Q: The target is a CxC3 like cysteine cluster domain-containing protein from Dissostichus mawsoni, possibly a single domain of it.

Target: MALCSCVRFVPVEIPDKICGCASESLSLKPGKTVTNTIIKNTLSVLQGRHELSMPELACEACAATWTTGVDDLLLSDYWPATLHFATIYATDVFFSFEEMKMAAPGLSFQAYLRMLDQRTLRFATGKISTDSFIKSFLEWEAVRYEVISCARRSPSPVLRAALICLQFPWMKPQALPFQECS

Starting minibinder: DNKEELEMEYLRLHILFLLIKILLKIVEFDKDDLEFILELLKRILKRLEKVLKKMEDDDDDDDDDEEDKKFIKKVMKAIKRVIKRVERKIEELQ

Backbone model:
């Protein structure tokens, strides 16, 4: 029963290769600290606020590096709340709130965040910023609305279906496996 | 027009661009669809140009603003490259 006091990383998918060198040359390094992260565990249960590090890779054999970007976050179902990744949210938190709001229209942001804060108190310290969460939820909704508007105006069933698929995280394309150069 | 609103608009536009980029990788679109996508990309680019101009009109150039402008310009370059790629594909499909 080991207690890990090591750096905890944002659970994004990490590339297997970033250069032509052997994969054994890659080292995982902690990058920028994210202080307001809502993540899901291996059982897909939403957890409250965590303090995590963005993963970075460096090749010990050459100078190649990789850092986590917005595209990496989106592909792993995370939403950046700010340009500098001080706060990120698992998109499931937005879907969960939306689904609960549909079932109980009186549900407030404050009540929902209080539930998530209880999860934080068990695993980490601090509270989830209501203002940051509301702004990020509204931006997430705005993007989805623009995609829906594009789908309604699209000229063909193929493009319409593709845009609709972007609305659902379980329908998003998975990251393609890294292919070795031949 | 405060700094926070400009940063949120940039983030929104960046995400919209990335979603379109993903679609272009996984779906083979016909000419009509590509022309629609091209219009979407051009609108995103125009909206980003407005954000950058509003940030540049601020006489107080602090260090945080300069980094933001750099990221916006990088995304705009990426959008322009994708636009050119789509235009070539449209020409190939005639």
């Amino acid at each position: 029963m080991a207690l890990c006091s090591c750096v905890r990383f944002v659970p994004v998918e990490i590339p297997d290769k970033i250069c032509g060198c052997a994969s054994e040359s890659l080292s995982l390094k902690p990058g920028k600290t994210v202080t307001n992260t809502i993540i899901k565990n291996t059982l897909s249960v939403l957890q409250g606020r965590h303090e995590l590090s963005m993963p970075e890779l460096a090749c010990e054999a050459c100078a190649a590096t990789w850092t986590t970007g917005v595209d990496d976050l989106l592909l792993s179902d995370y939403w950046p709340a700010t340009l500098h990744f001080a706060t990120i949210y698992a998109t499931d938190v937005f879907f969960s709130f939306e689904e609960m709001k549909m079932a109980a229209p009186g549900l407030s942001f404050q009540a929902y965040l209080r539930m998530l804060d209880q999860r934080t108190l068990r695993f980490a310290t601090g509270k989830i910023s209501t203002d940051s969460f509301i702004k990020s939820f509204l931006e997430w909704e705005a993007v989805r609305y623009e995609v829906i508007s594009c789908a309604r105006r699209s000229p063909s069933p193929v493009l319409r279906a593709a845009l609709i698929c972007l609305q659902f995280p379980w329908m998003k394309p998975q990251a393609l496996p890294f292919q070795e150069c031949s | 027009d405060n700094k926070e609103e400009l940063e949120m608009e940039y983030l929104r536009l960046h995400i919209l661009f990335l979603l379109i980029k993903i679609l272009l990788k996984i779906v083979e679109f016909d000419k009509d669809d590509l022309e629609f996508i091209l219009e979407l990309l051009k609108r995103i680019l125009k909206r980003l140009e407005k954000v950058l101009k509003k940030m540049e009109d601020d006489d107080d150039d602090d260090d945080d603003d300069e980094e933001d402008k750099k990221f916006i310009k990088k995304v705009m370059k990426a959008i322009k490259r994708v636009i050119k790629r789509v235009e070539r594909k449209i020409e190939e499909l005639q």

How does this design sit?

A: Binder helix 1 runs across the target's Val70 to Leu83 stretch and its helices bearing Glu139 and Leu166. Helix 2 lies by target Cys150 to Leu159, and helix 3 reaches target His84. All structures and binding effects here are computed predictions, not measurements. Each mutant is compared with the template, the best design so far.

Q: Binder Leu23 rests against target Ala162, Leu163 and Leu166, while binder Asp33 hydrogen-bonds to Ser156 and touches Leu159. What verdict would you give L23H with D33N?

A: Very unfavourable; predicted binding drops sharply. No reliable placement emerges. Polar histidine probably suits that greasy patch poorly, though losing the aspartate's charge could also matter.

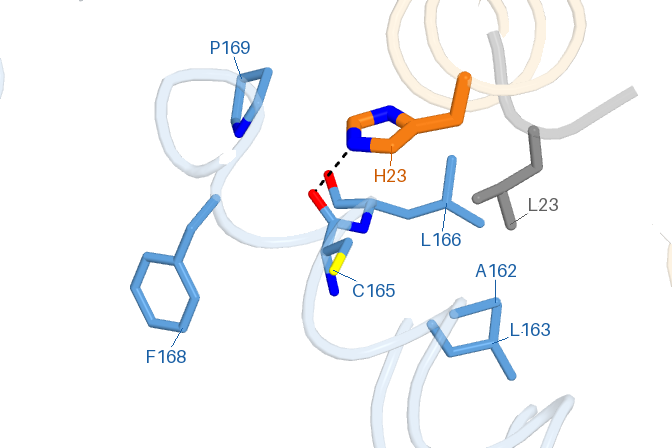
L23H near target Ala162, Leu163 and Leu166, with the old side chain gray, the new one orange and target residues blue. Only one of the repeated predictions is pictured each time, with dashes for its possible hydrogen bonds; the text goes by what most predictions agree on, which may be fewer bonds.

Q: Binder Ile26 touches target Pro173, and binder Phe36 covers Arg153, Ser154, Pro155 and Leu159. Tell me whether I26M with F36V affects binding.

A: It seems to: predicted binding weakens. Met26 finds no lasting partner, Val36 keeps only Pro155 and Leu159, and binder Arg12, His14 and Asp68 lose contacts too. Valine may be too small to replace the ring.

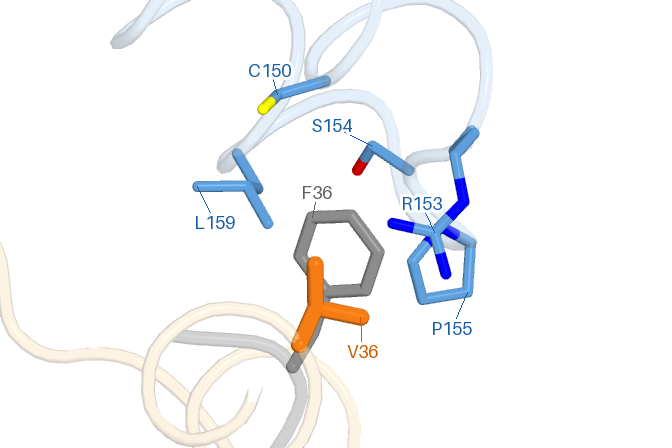
F36V beside target Arg153, Ser154, Pro155 and Leu159.

Q: Binder Leu11 nestles against target Pro80, Thr82 and Leu83, and Asp33 bonds to target Ser156. Does L11V with D33Y leave the target bound more firmly?

A: No, far less firmly, by prediction. The binder's position becomes uncertain. Valine may fall short of the target loop, or tyrosine may disrupt the serine bond.

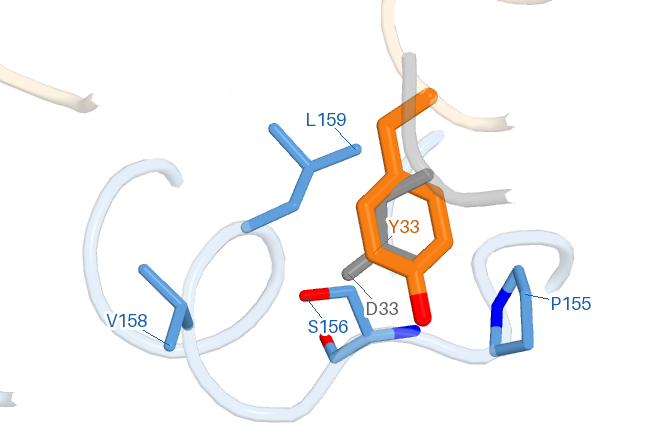
D33Y beside target Ser156, Val158 and Leu159.

Q: Binder Leu19 and Leu23 both meet target Leu166, and binder Ile37 meets Leu159. What is your verdict on L19V, L23A and I37F?

A: Strongly unfavourable; computed binding plunges. No dependable complex is predicted. Shrinking both leucines plausibly hollows out the hydrophobic interface, although the bulkier Phe37 might contribute.

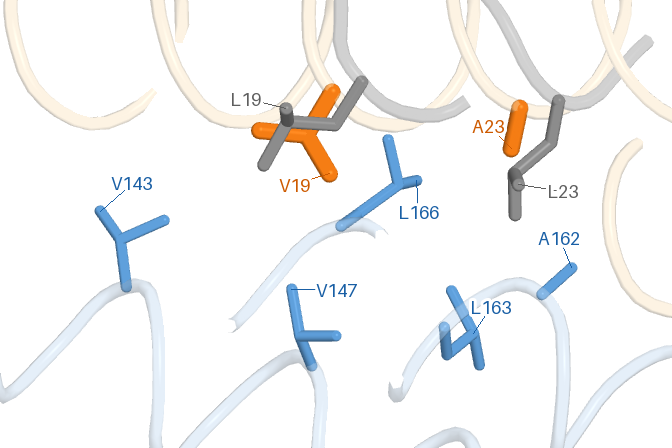
L19V and L23A among target Val147, Ala162, Leu163 and Leu166.

Q: Binder Glu4 forms a salt bridge with target Lys135, and binder Met8 leans on Glu139. Do E4T and M8Y affect binding?

A: They don't appear to in the prediction. Thr4 loses the bridge, while Tyr8 lies against Lys135 and Glu139. This edge may be tolerant, or the changes may cancel. The template stays.

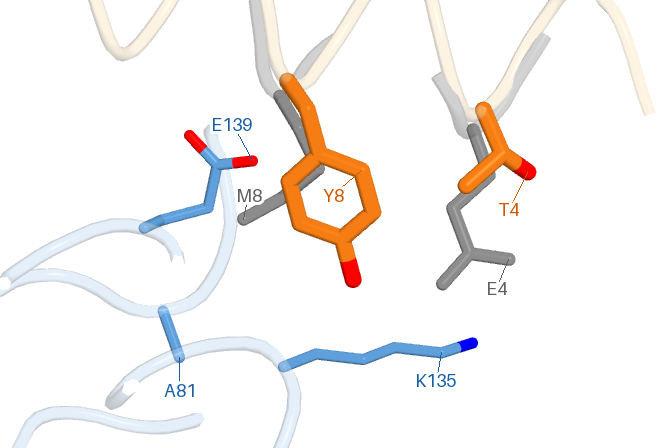
M8Y and E4T near target Lys135 and Glu139.

Q: Binder Arg12 pairs with target Glu139 and touches Val143, while binder Asp68 hydrogen-bonds to His84. I'm curious whether R12A with D68Y holds the target more firmly.

A: No, the predicted hold is much weaker. The binder has no convincing placement. Removing a positive charge from an acidic surface is a plausible cause, but so is disturbing the histidine bond.

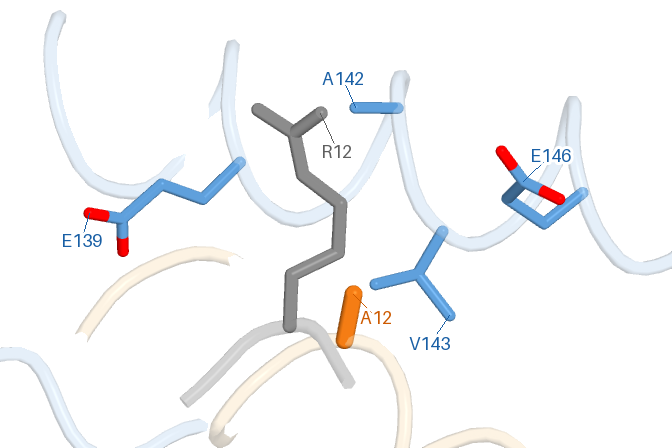
R12A facing target Glu139, Val143 and Glu146.

Q: Binder Glu7 touches target Leu83, and binder Ile22 meets Leu75 and Pro173. How would you judge E7H with I22R?

A: Favourable; predicted binding rises, and this becomes the template. His7 retains Leu83, Arg22 only grazes Leu74, Leu75, Leu166 and Pro169, and binder Arg12 leaves Val143. These contacts don't explain the gain.

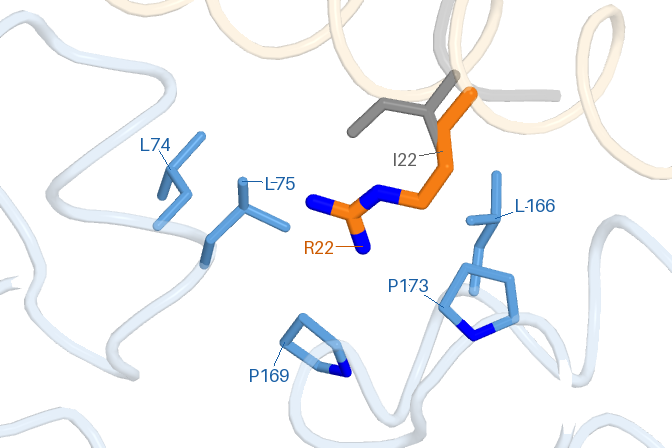
I22R near target Leu74, Leu75, Leu166 and Pro169.

Q: Binder Lys54 in helix 2 and Lys77 in helix 3 have no regular target partners. Tell me whether K54E with K77R affects binding.

A: Apparently not; predicted binding holds level, so the template stays. Neither new residue engages the target, which likely explains the indifference.

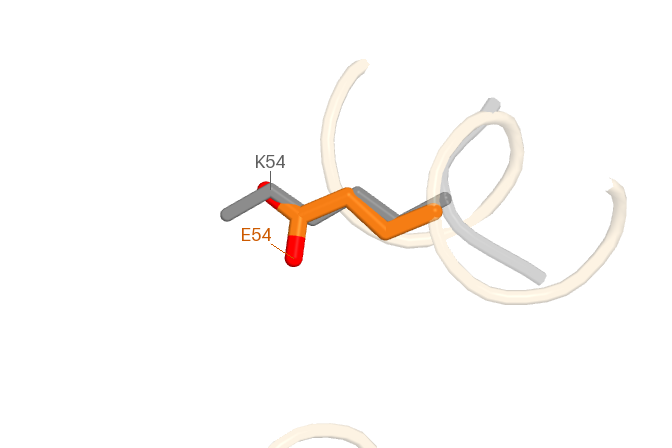
K54E, with no target residue close enough to draw.

Q: Binder Leu19 touches target Leu166, and binder Leu40 touches Cys150. Does L19I with L40P give a firmer hold?

A: No, it is predicted to be about as firm, and isn't kept. Ile19 shifts to Val147, Pro40 loses Cys150, and binder Phe29 loses an Ala162 contact. Proline usually strains a helix, and the contacts don't show why it is tolerated.

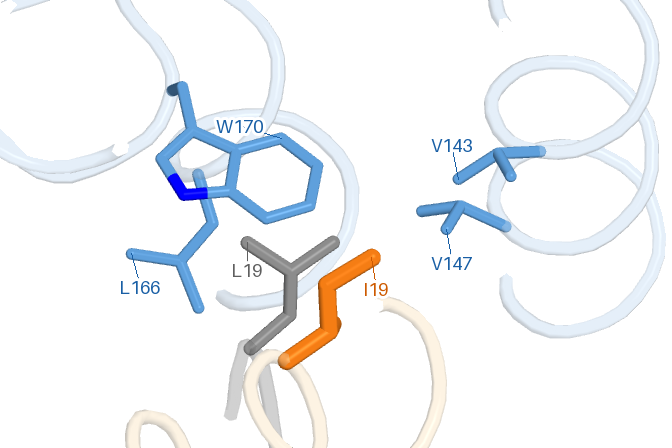
L19I near target Val143, Val147 and Leu166.

Q: Binder Leu16 meets target Val143 and Glu146, Arg22 skims the Leu75 and Leu166 area, and Ile37 touches Leu159. What verdict do L16Y, R22I and I37E get?

A: Very unfavourable; predicted binding falls steeply. No trustworthy arrangement emerges. Tyrosine may crowd the interface, glutamate puts charge where a hydrophobic contact was, and reverting position 22 may undo some of the earlier gain.

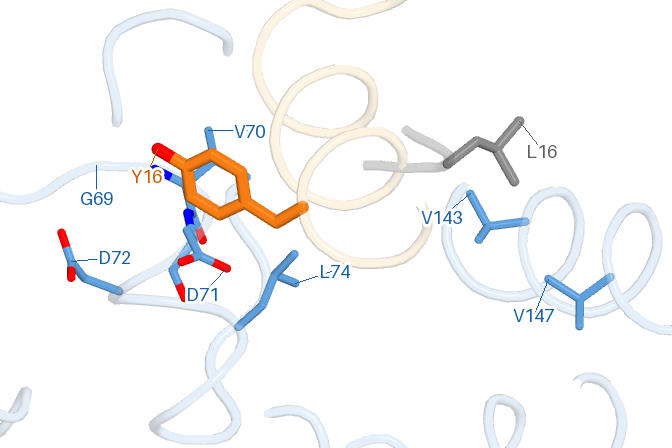
L16Y overlaid on the template's pose, with target Val70, Leu74, Val143 and Val147.

Q: Binder Leu18 lies against target Val70, Asp71 and Leu74, and binder Arg47 bridges to Glu146. Do L18H and R47V affect binding?

A: They seem to: predicted binding weakens greatly. His18 keeps Val70 and Asp71 but loses Leu74, and Val47 gives up the salt bridge. Binder Leu11 gains Ala81, while Glu4 approaches the like-charged Asp131. The lost bridge or an awkward histidine ring could be responsible.

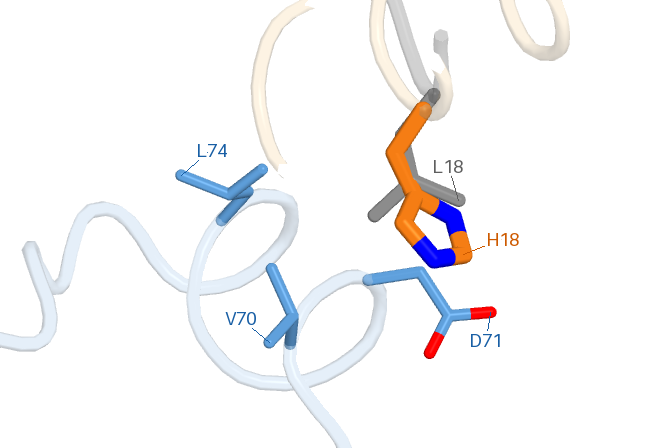
L18H beside target Val70, Asp71 and Leu74.

Q: The template still has that Leu18, and its loop residue Val27 brushes target Val158 and Ala162. Is the target held more firmly with L18V and V27A?

A: Yes, more firmly in the prediction, making this the template. Val18 keeps Asp71 and Leu74, and Ala27 just skims Val158. Binder Lys21 gains a salt bridge to Asp71, Leu23 reaches Leu159, and Ile26 meets Ala162. Smaller side chains may let helix 1 settle closer.

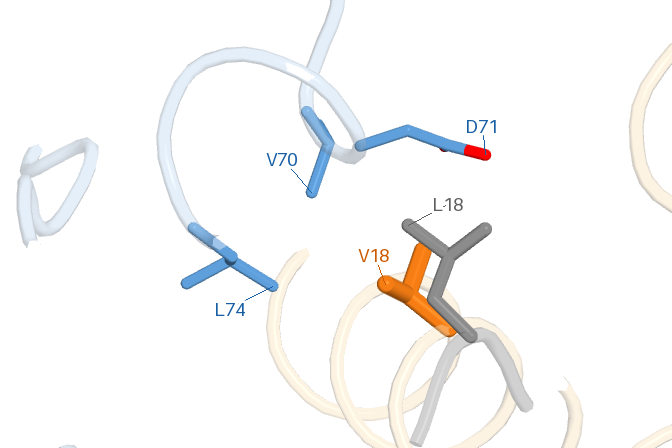
L18V beside target Val70, Asp71 and Leu74.

Q: Now binder Val18 touches target Asp71 and Leu74, Ile26 touches Ala162, and Leu40 touches Cys150. What is your verdict on V18S, I26M and L40M?

A: Favourable; predicted binding goes up, and all three enter the template. Ser18 hydrogen-bonds to Asp71, Met26 spans Ala162 and Leu166, and Met40 keeps Cys150. Binder Leu11, Ile15 and Arg22 gain Ala81, Val143 and Leu166, respectively. The new bond and snugger packing may both help. I26M also appeared in a poorer mutant with F36V, so its value may depend on context.

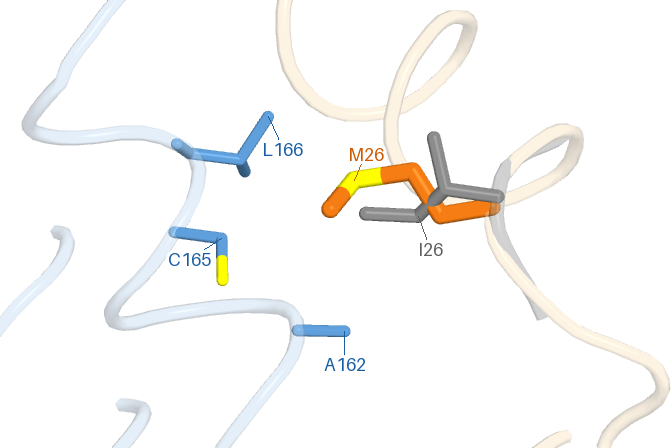
I26M beside target Ala162, Cys165 and Leu166.

Q: Binder Leu11 sits against target Pro80, Ala81 and Thr82, and binder Leu16 against Glu146. Tell me whether L11Y with L16M affects binding.

A: It seems to: predicted binding is much weaker. Tyr11 hydrogen-bonds to Pro80's backbone and trades Thr82 for Leu83, while Met16 adds Val143 and Val147. However, binder His7 loses Leu83 and Arg12 loses a bridge to Glu146. The new side chains may nudge helix 1 out of its best fit.

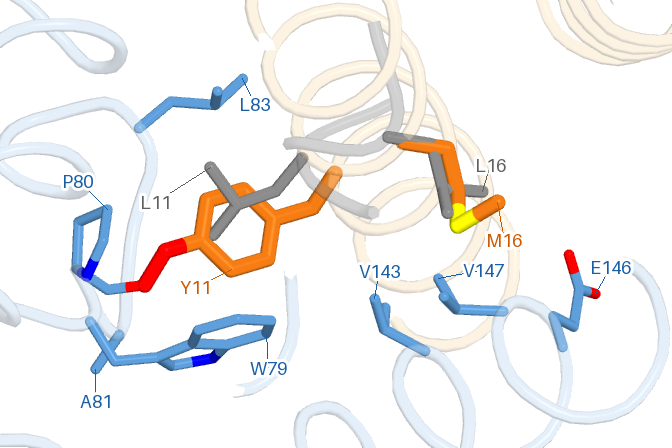
L11Y and L16M with target Pro80, Ala81, Leu83, Val143 and Glu146.

Q: Binder His14 touches target Val70, while binder Leu52 has no consistent partner. Do H14M and L52Y make the hold firmer?

A: No, about as firm by prediction, so the template stays. Met14 keeps Val70 and Tyr52 stays clear of the target. Binder Leu11, Ile15 and Asp68 lose contacts with Ala81, Val143 and Leu83, apparently at little cost.

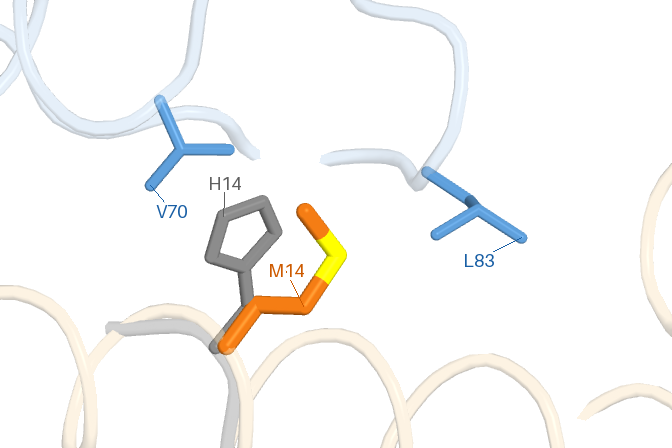
H14M near target Val70 and Leu83.

Q: Which design is best overall?

A: The one carrying E7H, L18S, I22R, I26M, V27A and L40M. It is predicted to bind far better than the start, with a confidently modelled interface.

Final design: DNKEELHMEYLRLHILFSLIKRLLKMAEFDKDDLEFILEMLKRILKRLEKVLKKMEDDDDDDDDDEEDKKFIKKVMKAIKRVIKRVERKIEELQ

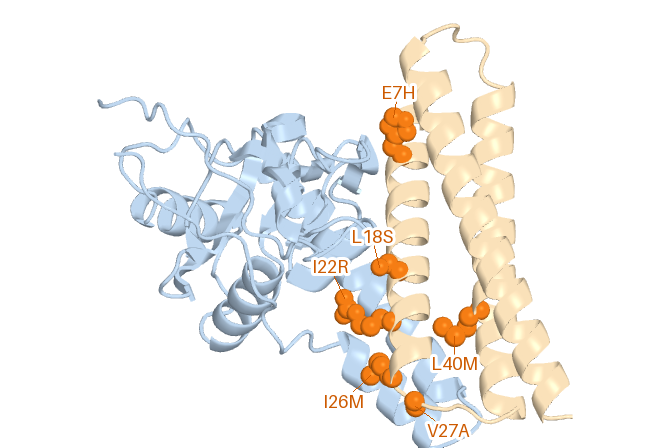
The final complex, with the target pale blue, the binder pale orange and side chains that differ from the start as orange spheres.

Q: What does this target want from a binder?

A: Mutations came in groups, so individual roles are inferred. The predictions favour a hydrophobic spine, with binder Leu11 and Ile15 around target Pro80, and Leu23 and Met26 against target Ala162 and Leu166. Binder Phe29, Phe36 and Ile37 surround target Leu159.

Around that spine, they favour matched polar partners: binder Arg12 and Arg47 for target Glu139 and Glu146, a small Ser18 and positive Lys21 for target Asp71, and Asp33 and Asp68 for target Ser156 and His84. The best design also has His7, Arg22 and a small residue at 27, for less clear reasons.

Binder positions 4, 8, 14, 40, 52, 54 and 77 look tolerant. The predictions argue against shrinking Leu23 or Phe36, putting polar residues at 23 or 37, resizing Leu11, crowding position 16, or replacing Asp33 or the arginines that face the target's glutamates.